# A nanobody against a DUF2958 domain, side chain by side chain

The surface this nanobody covers combines several β-strands, a helical stretch and nearby loops, with aromatic and aliphatic side chains lying among a few glutamates. It belongs to a DUF2958 domain-containing protein from Coriobacteriia. All structures and binding outcomes here are computed predictions, not measurements.

Target sequence: MPSGPMDEGSEEMQKLVTKAIEGKAPALYETDIEGRDPFEAVAVAHYFSVFNGWDWYMTEYDPASRMAYGFVNGLEGEFGYFSIAEFEQANKAAGFELIERDAYWRPRRLSDIDRIG

Starting nanobody: QVQLQESGGGLVQAGDSLRLSCAASGRTDDIQLMGWFRQAPGKEREFVAGIILSDGITHYADFVKGRFTISRDNVKNTVYLQMNSLKPEDTAVYYCAALEISTRRRYVRLKFYWGQGTQVTVSS

In silico complex, binder last:
């Protein structure tokens, strides 16, 4: 697993949602377009854990609730909601980034991600 | 609601082996992974090894290089870390971790539980 920019100072945790991501991410429910394959939704952010190899692909985000929606590639692949606040709380409890934001991610459709079956 | 109890740490010489155990108790139904982290004095806690409880797939940090093996006993809710060819740089407190992942009405809940740690000291 690549080590992102989190190698700088232990007191400065990586931001999991940047201003760029907030500006790109559709609001919750905006990618639920009647008749469209849900895998055509654009993943605007990618998160992963070095602990277990799981991936979270954000297709929607609500800054007020800090809730994300997208595709979760863990034990099984499935669409679901995940809390950025919970990710931050887990990282704080561990003392390092158990959940990392992929700093090299470029937005792309879920259907274009090789790791998604 | 999940408690983790490590055991098996101690003082050994370089080249020796040790086996760590971690027993999970409490409400373990949604524990999806168990694993090990370590923390040396003045350093950040780092991932060592993990195992997915449903299928036994394992993950190891690069520094392990085949020296450590994680295994499980799902009946006892226990994981083991077999540490071979120990080096002084393996000296650390080893923490068991358990990851709860659950989905309720399409909402993912992710929560880590941590043990108290067990000291491993490898003298040269």
């Amino acid at each position: 697993m690549p080590s992102g920019p989190m190698d700088e100072g232990s007191e400065e945790m990586q931001k999991l949602v940047t201003k760029a991501i907030e500006g790109k991410a559709p609001a919750l429910y905006e990618t639920d377009i009647e008749g469209r394959d849900p895998f055509e939704a654009v993943a605007v952010a990618h998160y992963f854990s070095v602990f277990n190899g799981w991936d979270w692909y954000m297709t929607e985000y609500d800054p007020a609730s800090r809730m994300a929606y997208g595709f979760v590639n863990g034990l099984e692949g499935e669409f679901g909601y995940f809390s950025i606040a919970e990710f931050e709380q887990a990282n704080k409890a561990a003392g390092f980034e158990l959940i990392e934001r992929d700093a090299y991610w470029r937005p792309r459709r879920l259907s274009d991600i090789d790791r998604i079956g | 609601q999940v408690q983790l109890q490590e055991s098996g740490g101690g003082l050994v010489q370089a080249g020796d082996s040790l086996r760590l155990s971690c027993a999970a108790s409490g409400r373990t139904d949604d524990i999806q992974l168990m694993g090990w982290f370590r923390q040396a004095p003045g350093k950040e806690r780092e991932f060592v090894a993990g195992i997915i409880l449903s299928d036994g797939i394992t993950h190891y940090a690069d520094f392990v290089k085949g020296r450590f093996t994680i295994s499980r006993d799902n009946v006892k809710n226990t994981v083991y870390l077999q540490m071979n060819s120990l080096k002084p740089e393996d000296t650390a407190v080893y923490y068991c971790a358990a990851l709860e992942i659950s989905t309720r009405r399409r909402y993912v809940r992710l929560k880590f539980y941590w043990g108290q740690g067990t000291q491993v000291t490898v003298s040269s």

Numbering runs sequentially along each chain, with no antibody scheme. Each trial is compared with the parent sequence, meaning the best design so far.

## The binder's loops on the target's aromatic and helical surface

Trial 1 changes binder Arg106 to Ser and Leu110 to Val. Versus the parent sequence, this variant is predicted to be the weaker binder. Arg106 originally hydrogen-bonds to target Tyr69 and pairs backbones with Tyr81, while Leu110 rests on target Trp56 and makes a backbone hydrogen bond to Glu86. The variant has no reliable placement, so neither mutation can be singled out.

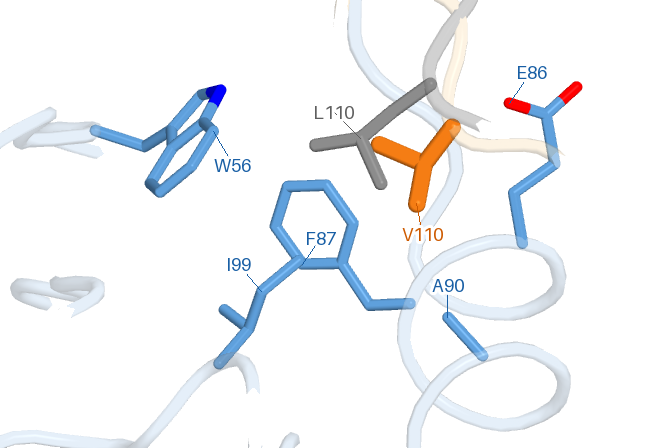
Binder Leu110 to Val near target Trp56, Glu86 and Phe87, with the old side chain gray, the new one orange and target residues blue. Each close-up shows one of several predicted models, with close polar atoms joined by dashes; some don't hold up in repeat predictions, and the text doesn't count them.

Trial 2 changes binder Arg106 to Ile and Leu110 to Arg. The predicted effect on binding is strongly negative, again without a trustworthy pose. Isoleucine has no polar side chain for target Tyr69, and arginine brings a long, charged group to a greasy spot beside target Trp56. Either could be responsible.

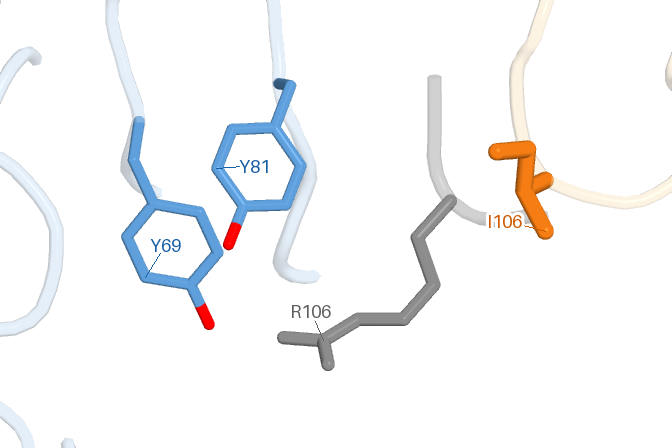
Binder Arg106 to Ile near target Tyr69 and Tyr81, with the variant laid onto the earlier pose.

Trial 3 changes binder Leu33 to Pro in CDR1 and Ser54 to Lys in CDR2. The modelled stability of the complex is about unchanged. Proline keeps leucine's contacts with target Phe51 and Asn52 but loses Trp54. Lysine lies against target Leu75, which serine only grazes, and binder Leu110 picks up target Phe87. These changes may offset each other, and neither mutation is kept.

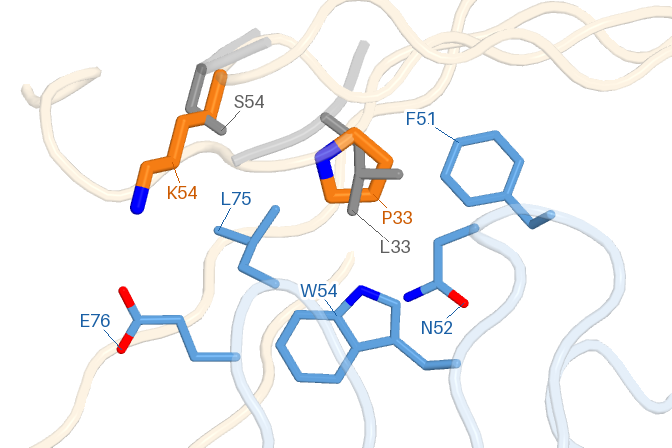
Binder Leu33 to Pro and Ser54 to Lys near target Phe51, Asn52, Trp54 and Leu75.

Trial 4 changes binder Ala97 to His and Phe112 to Gln. Predicted affinity drops sharply, and no dependable pose emerges. Ala97 has no steady target contact, whereas Phe112 covers target Ala90 and Leu98. A polar amide plausibly suits that hydrophobic patch poorly, though the larger histidine could also disturb the base of CDR3.

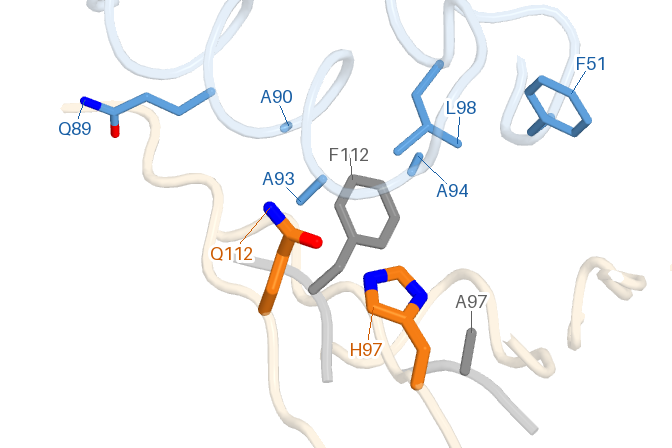
Binder Phe112 to Gln and Ala97 to His, with target Phe51, Ala90, Ala94 and Leu98.

## CDR3 around target Glu78, Tyr81 and Glu86

Trial 5 changes binder Thr103 to Arg and Val108 to Phe. This variant is predicted to bind more strongly than the parent sequence. Threonine's hydrogen bond to target Glu78 becomes a salt bridge, with the arginine also lying against that glutamate. Phenylalanine keeps valine's contact with target Val72 and its backbone pairing with Tyr81, and extends over Glu78 and Gly80. Having no side chain, glycine presumably leaves room for the ring. Elsewhere, binder Leu110 gains target Phe87 and binder Gln32 loses target Leu75. Both mutations are carried forward, with the credit undivided.

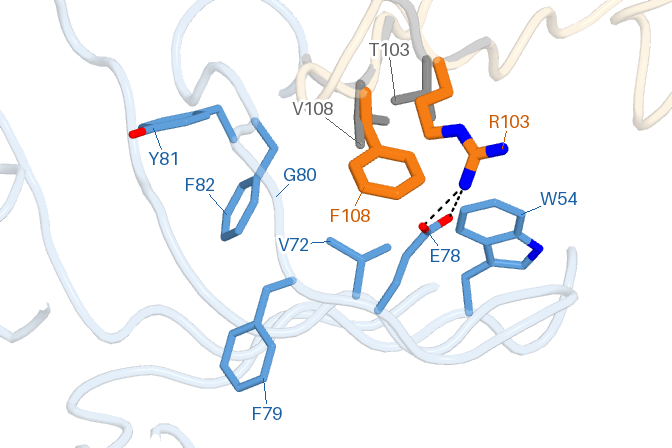
Binder Val108 to Phe and Thr103 to Arg near target Val72, Glu78, Gly80 and Tyr81.

Trial 6 changes binder Arg103 to Lys and Tyr107 to Asp. In predicted binding, the advantage goes to the parent sequence. Lysine preserves the salt bridge to target Glu78. Tyr107, however, lies on target Met67 and Tyr81 and hydrogen-bonds to Glu86, while aspartate only skims Tyr81. Losing the ring and placing an acid near Glu86 is the likelier cause, and a new salt bridge from binder Arg109 to that glutamate does not compensate.

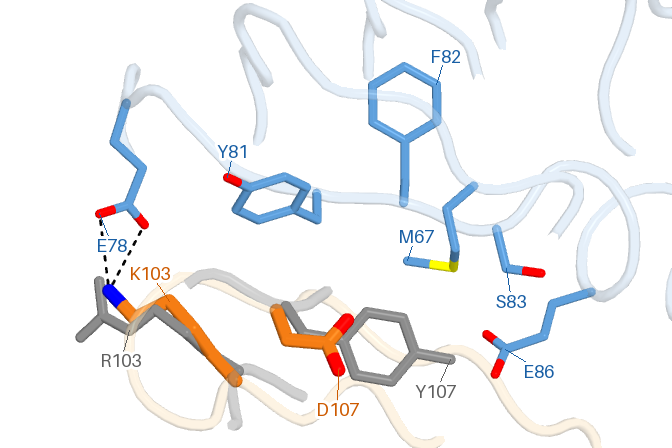
Binder Tyr107 to Asp and Arg103 to Lys near target Met67, Glu78, Tyr81 and Glu86.

Trial 7 changes binder Leu99 to Tyr and Arg109 to Ser. The variant is expected to bind about as well as the parent sequence. Tyrosine meets target Asn52 and Leu98, where leucine just brushes Asn52, and binder Tyr107 gains target Phe82. Serine, like arginine, hardly reaches target Glu86. The added contacts bring no net benefit, so the parent sequence stands.

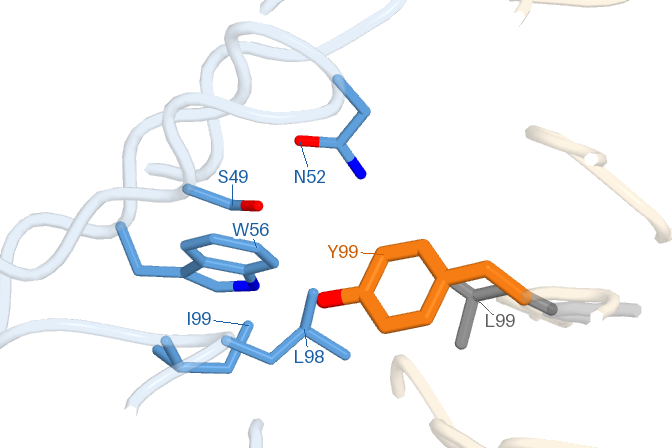
Binder Leu99 to Tyr near target Asn52, Trp56 and Leu98.

Trial 8 changes binder Arg109 to Asn alone. The computed effect on binding is negative. Asparagine sits against target Glu86 and hydrogen-bonds to it, but binder Tyr107 loses its own bond to that residue. Since serine is tolerated in trial 7, competition for Glu86 seems a better explanation than the lost charge.

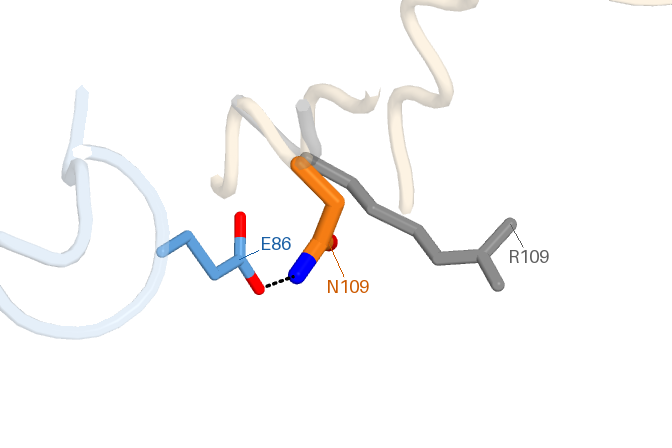
Binder Arg109 to Asn beside target Glu86.

Trial 9 changes binder Arg106 to His. The complex is predicted to be about as stable as before. Both residues lean on target Tyr81 and pair with its backbone, which suggests that this contact does not need arginine specifically. The parent sequence keeps Arg106.

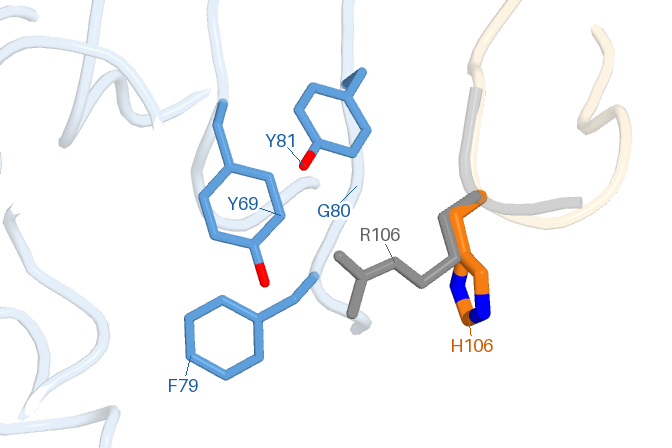
Binder Arg106 to His near target Tyr69, Gly80 and Tyr81.

## The target's Phe51 loop and the CDR3 contacts beside it

Trial 10 changes binder Gln32 to Glu in CDR1 and Ile52 to Val in CDR2. Predicted affinity moves upward. Glutamine only grazes target Leu75, and isoleucine only grazes target Phe51 and Asn52. Both replacements settle against Asn52, whose amide can donate a hydrogen bond to a carboxylate. A closer fit to this loop may explain the gain, and both mutations are kept.

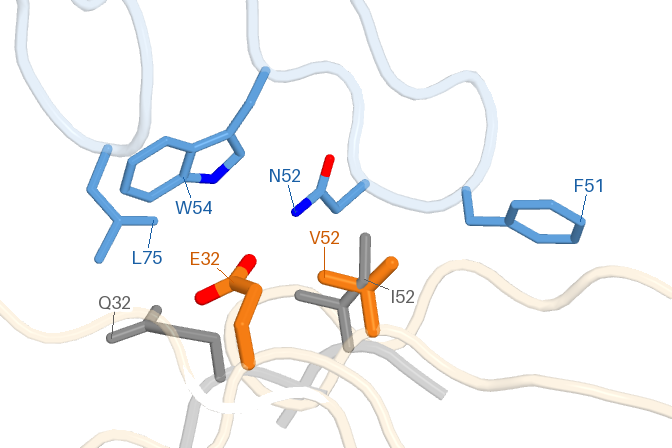
Binder Gln32 to Glu and Ile52 to Val near target Phe51, Asn52 and Leu75.

Trial 11 changes binder Asp30 to Gly and Leu110 to Thr. The variant is modelled as a stronger binder than the parent sequence. Position 30 has no steady target contact either way. Threonine retains the backbone hydrogen bond to target Glu86 and the contact with Phe87, but gives up Ile99. These contacts do not explain the improvement, and both mutations go forward. Threonine is similar in size to the valine of trial 1, so shortening alone is a doubtful explanation for that earlier loss.

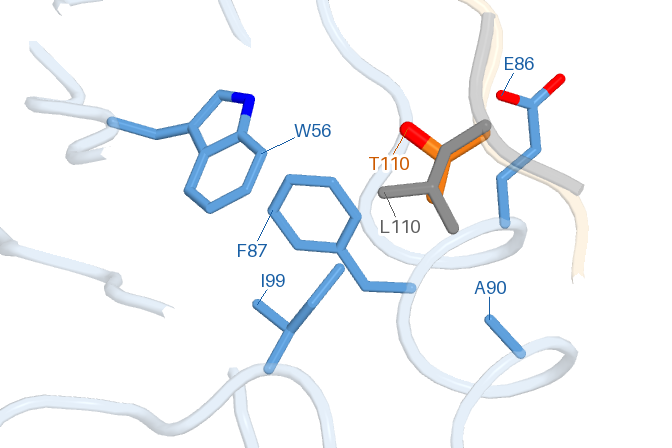
Binder Leu110 to Thr near target Glu86, Phe87 and Ile99.

Trial 12 changes binder Leu33 to Phe and Phe108 to Leu. The predicted advantage lies with the parent sequence. Position 33 touches target Phe51 with either side chain. Leu108 holds on to target Val72, Glu78 and the Tyr81 backbone, but no longer reaches Trp54 or Gly80, and binder Arg103 stops lying against Glu78. The missing flat ring is the likelier cause, though it is not isolated.

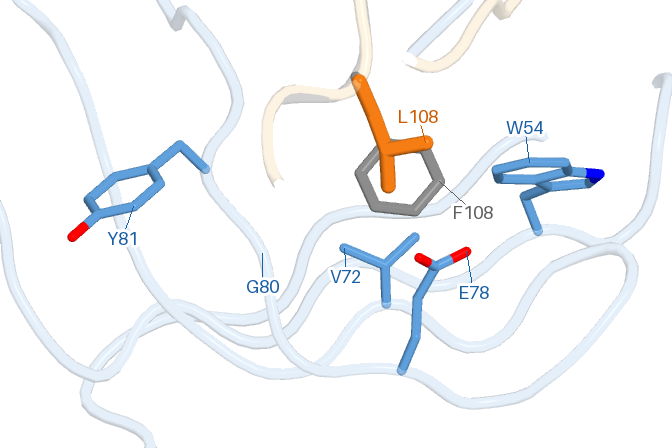
Binder Phe108 to Leu near target Trp54, Val72, Glu78 and Gly80.

Trial 13 changes binder Arg105 to Gly. The variant is predicted to be the weaker binder. Neither residue contacts the target steadily, and binder Tyr107 even gains packing against target Glu86, so the contacts offer no explanation. Glycine may loosen CDR3, or the positive charge may help at a distance.

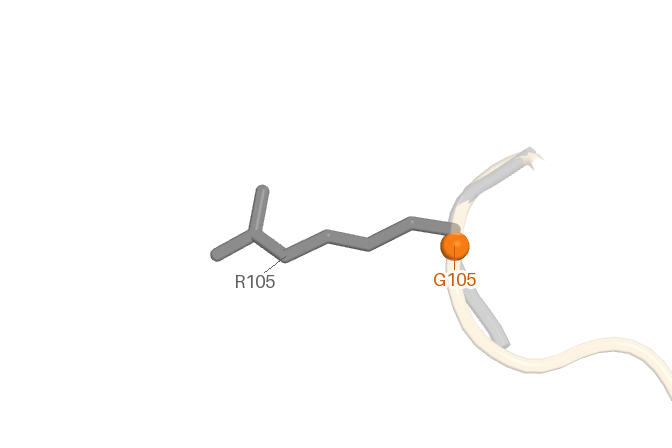
Binder Arg105 to Gly, with no target residue close enough to be drawn.

Trial 14 changes binder His59 to Tyr in CDR2. The predicted effect on binding is positive. Histidine touches target Phe51 and hydrogen-bonds to its backbone, while tyrosine keeps only the ring contact. Binder Phe37 gains target Ala94, but binder Glu32, Val52 and Trp114 lose contacts with target Trp54, Asn52 and Ala93, respectively. The larger aromatic surface may suit Phe51 well enough to outweigh those losses. Tyr59 joins the parent sequence.

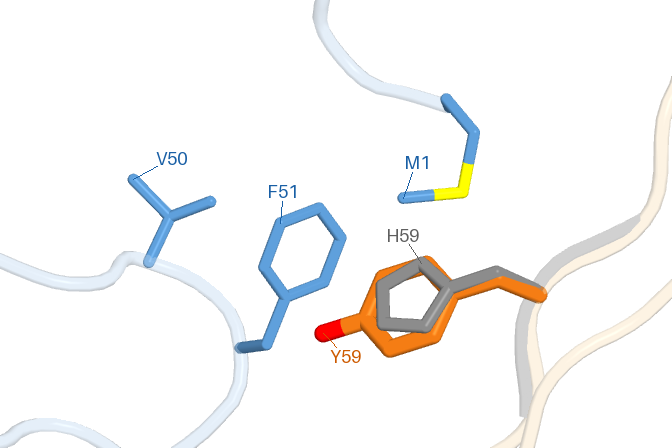
Binder His59 to Tyr near target Val50 and Phe51, with the old binder laid onto the new pose.

Trial 15 changes binder Phe108 to Tyr and Phe112 to Val. The mutations are predicted to destabilize the complex greatly. Tyrosine keeps phenylalanine's contacts and adds a hydrogen bond to target Glu78. Valine retains target Leu98 but abandons Ala90, Ala93 and Ala94 on the helix. The pose shifts: binder Phe47 and Trp114 gain target Phe51 and Ala94, while binder Glu32 and Leu99 lose target Asn52 and Leu98. As in trial 4, removing Phe112 is the main suspect, although neither trial tests it alone.

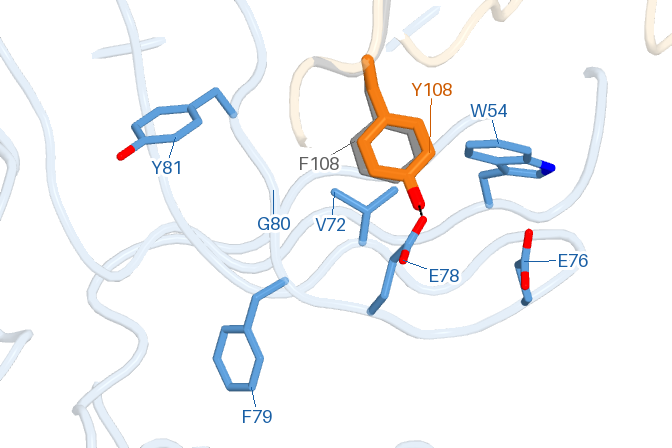
Binder Phe108 to Tyr near target Trp54, Val72, Glu78 and Gly80.

## The whole interface

The best design comes from trial 14 and is predicted to bind far better than the start, with a confidently modelled interface. It carries Asp30 to Gly, Gln32 to Glu, Ile52 to Val, His59 to Tyr, Thr103 to Arg, Val108 to Phe and Leu110 to Thr.

Final nanobody: QVQLQESGGGLVQAGDSLRLSCAASGRTDGIELMGWFRQAPGKEREFVAGIVLSDGITYYADFVKGRFTISRDNVKNTVYLQMNSLKPEDTAVYYCAALEISRRRRYFRTKFYWGQGTQVTVSS

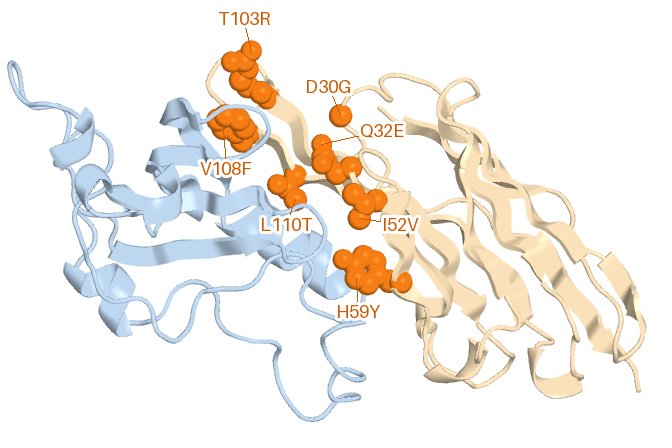
The final complex, with the target pale blue, the binder pale orange and side chains that differ from the start as orange spheres.

The predictions favor a CDR3 that pairs with the backbone of target Tyr81 through positions 106 and 108 and spreads aromatic rings over the surrounding surface. Binder Tyr107 covers target Met67 and Tyr81, Phe108 lies across target Trp54, Val72 and Gly80, and Phe112 covers the target's helical alanines and Leu98. Binder Arg103 and Lys111 supply positive charges for target Glu78 and Glu86, and the compact Thr110 fits beside target Phe87. At the target's loop, the predictions favor binder Tyr59 against Phe51 and, together with Val52, Glu32 bonding to Asn52.

They argue against smaller, nonaromatic residues at binder positions 107, 108 and 112, and against arginine at 110, though that evidence comes from paired mutations. Single mutations point to avoiding glycine at 105 and asparagine at 109, where a new hydrogen bond appears to displace an existing one.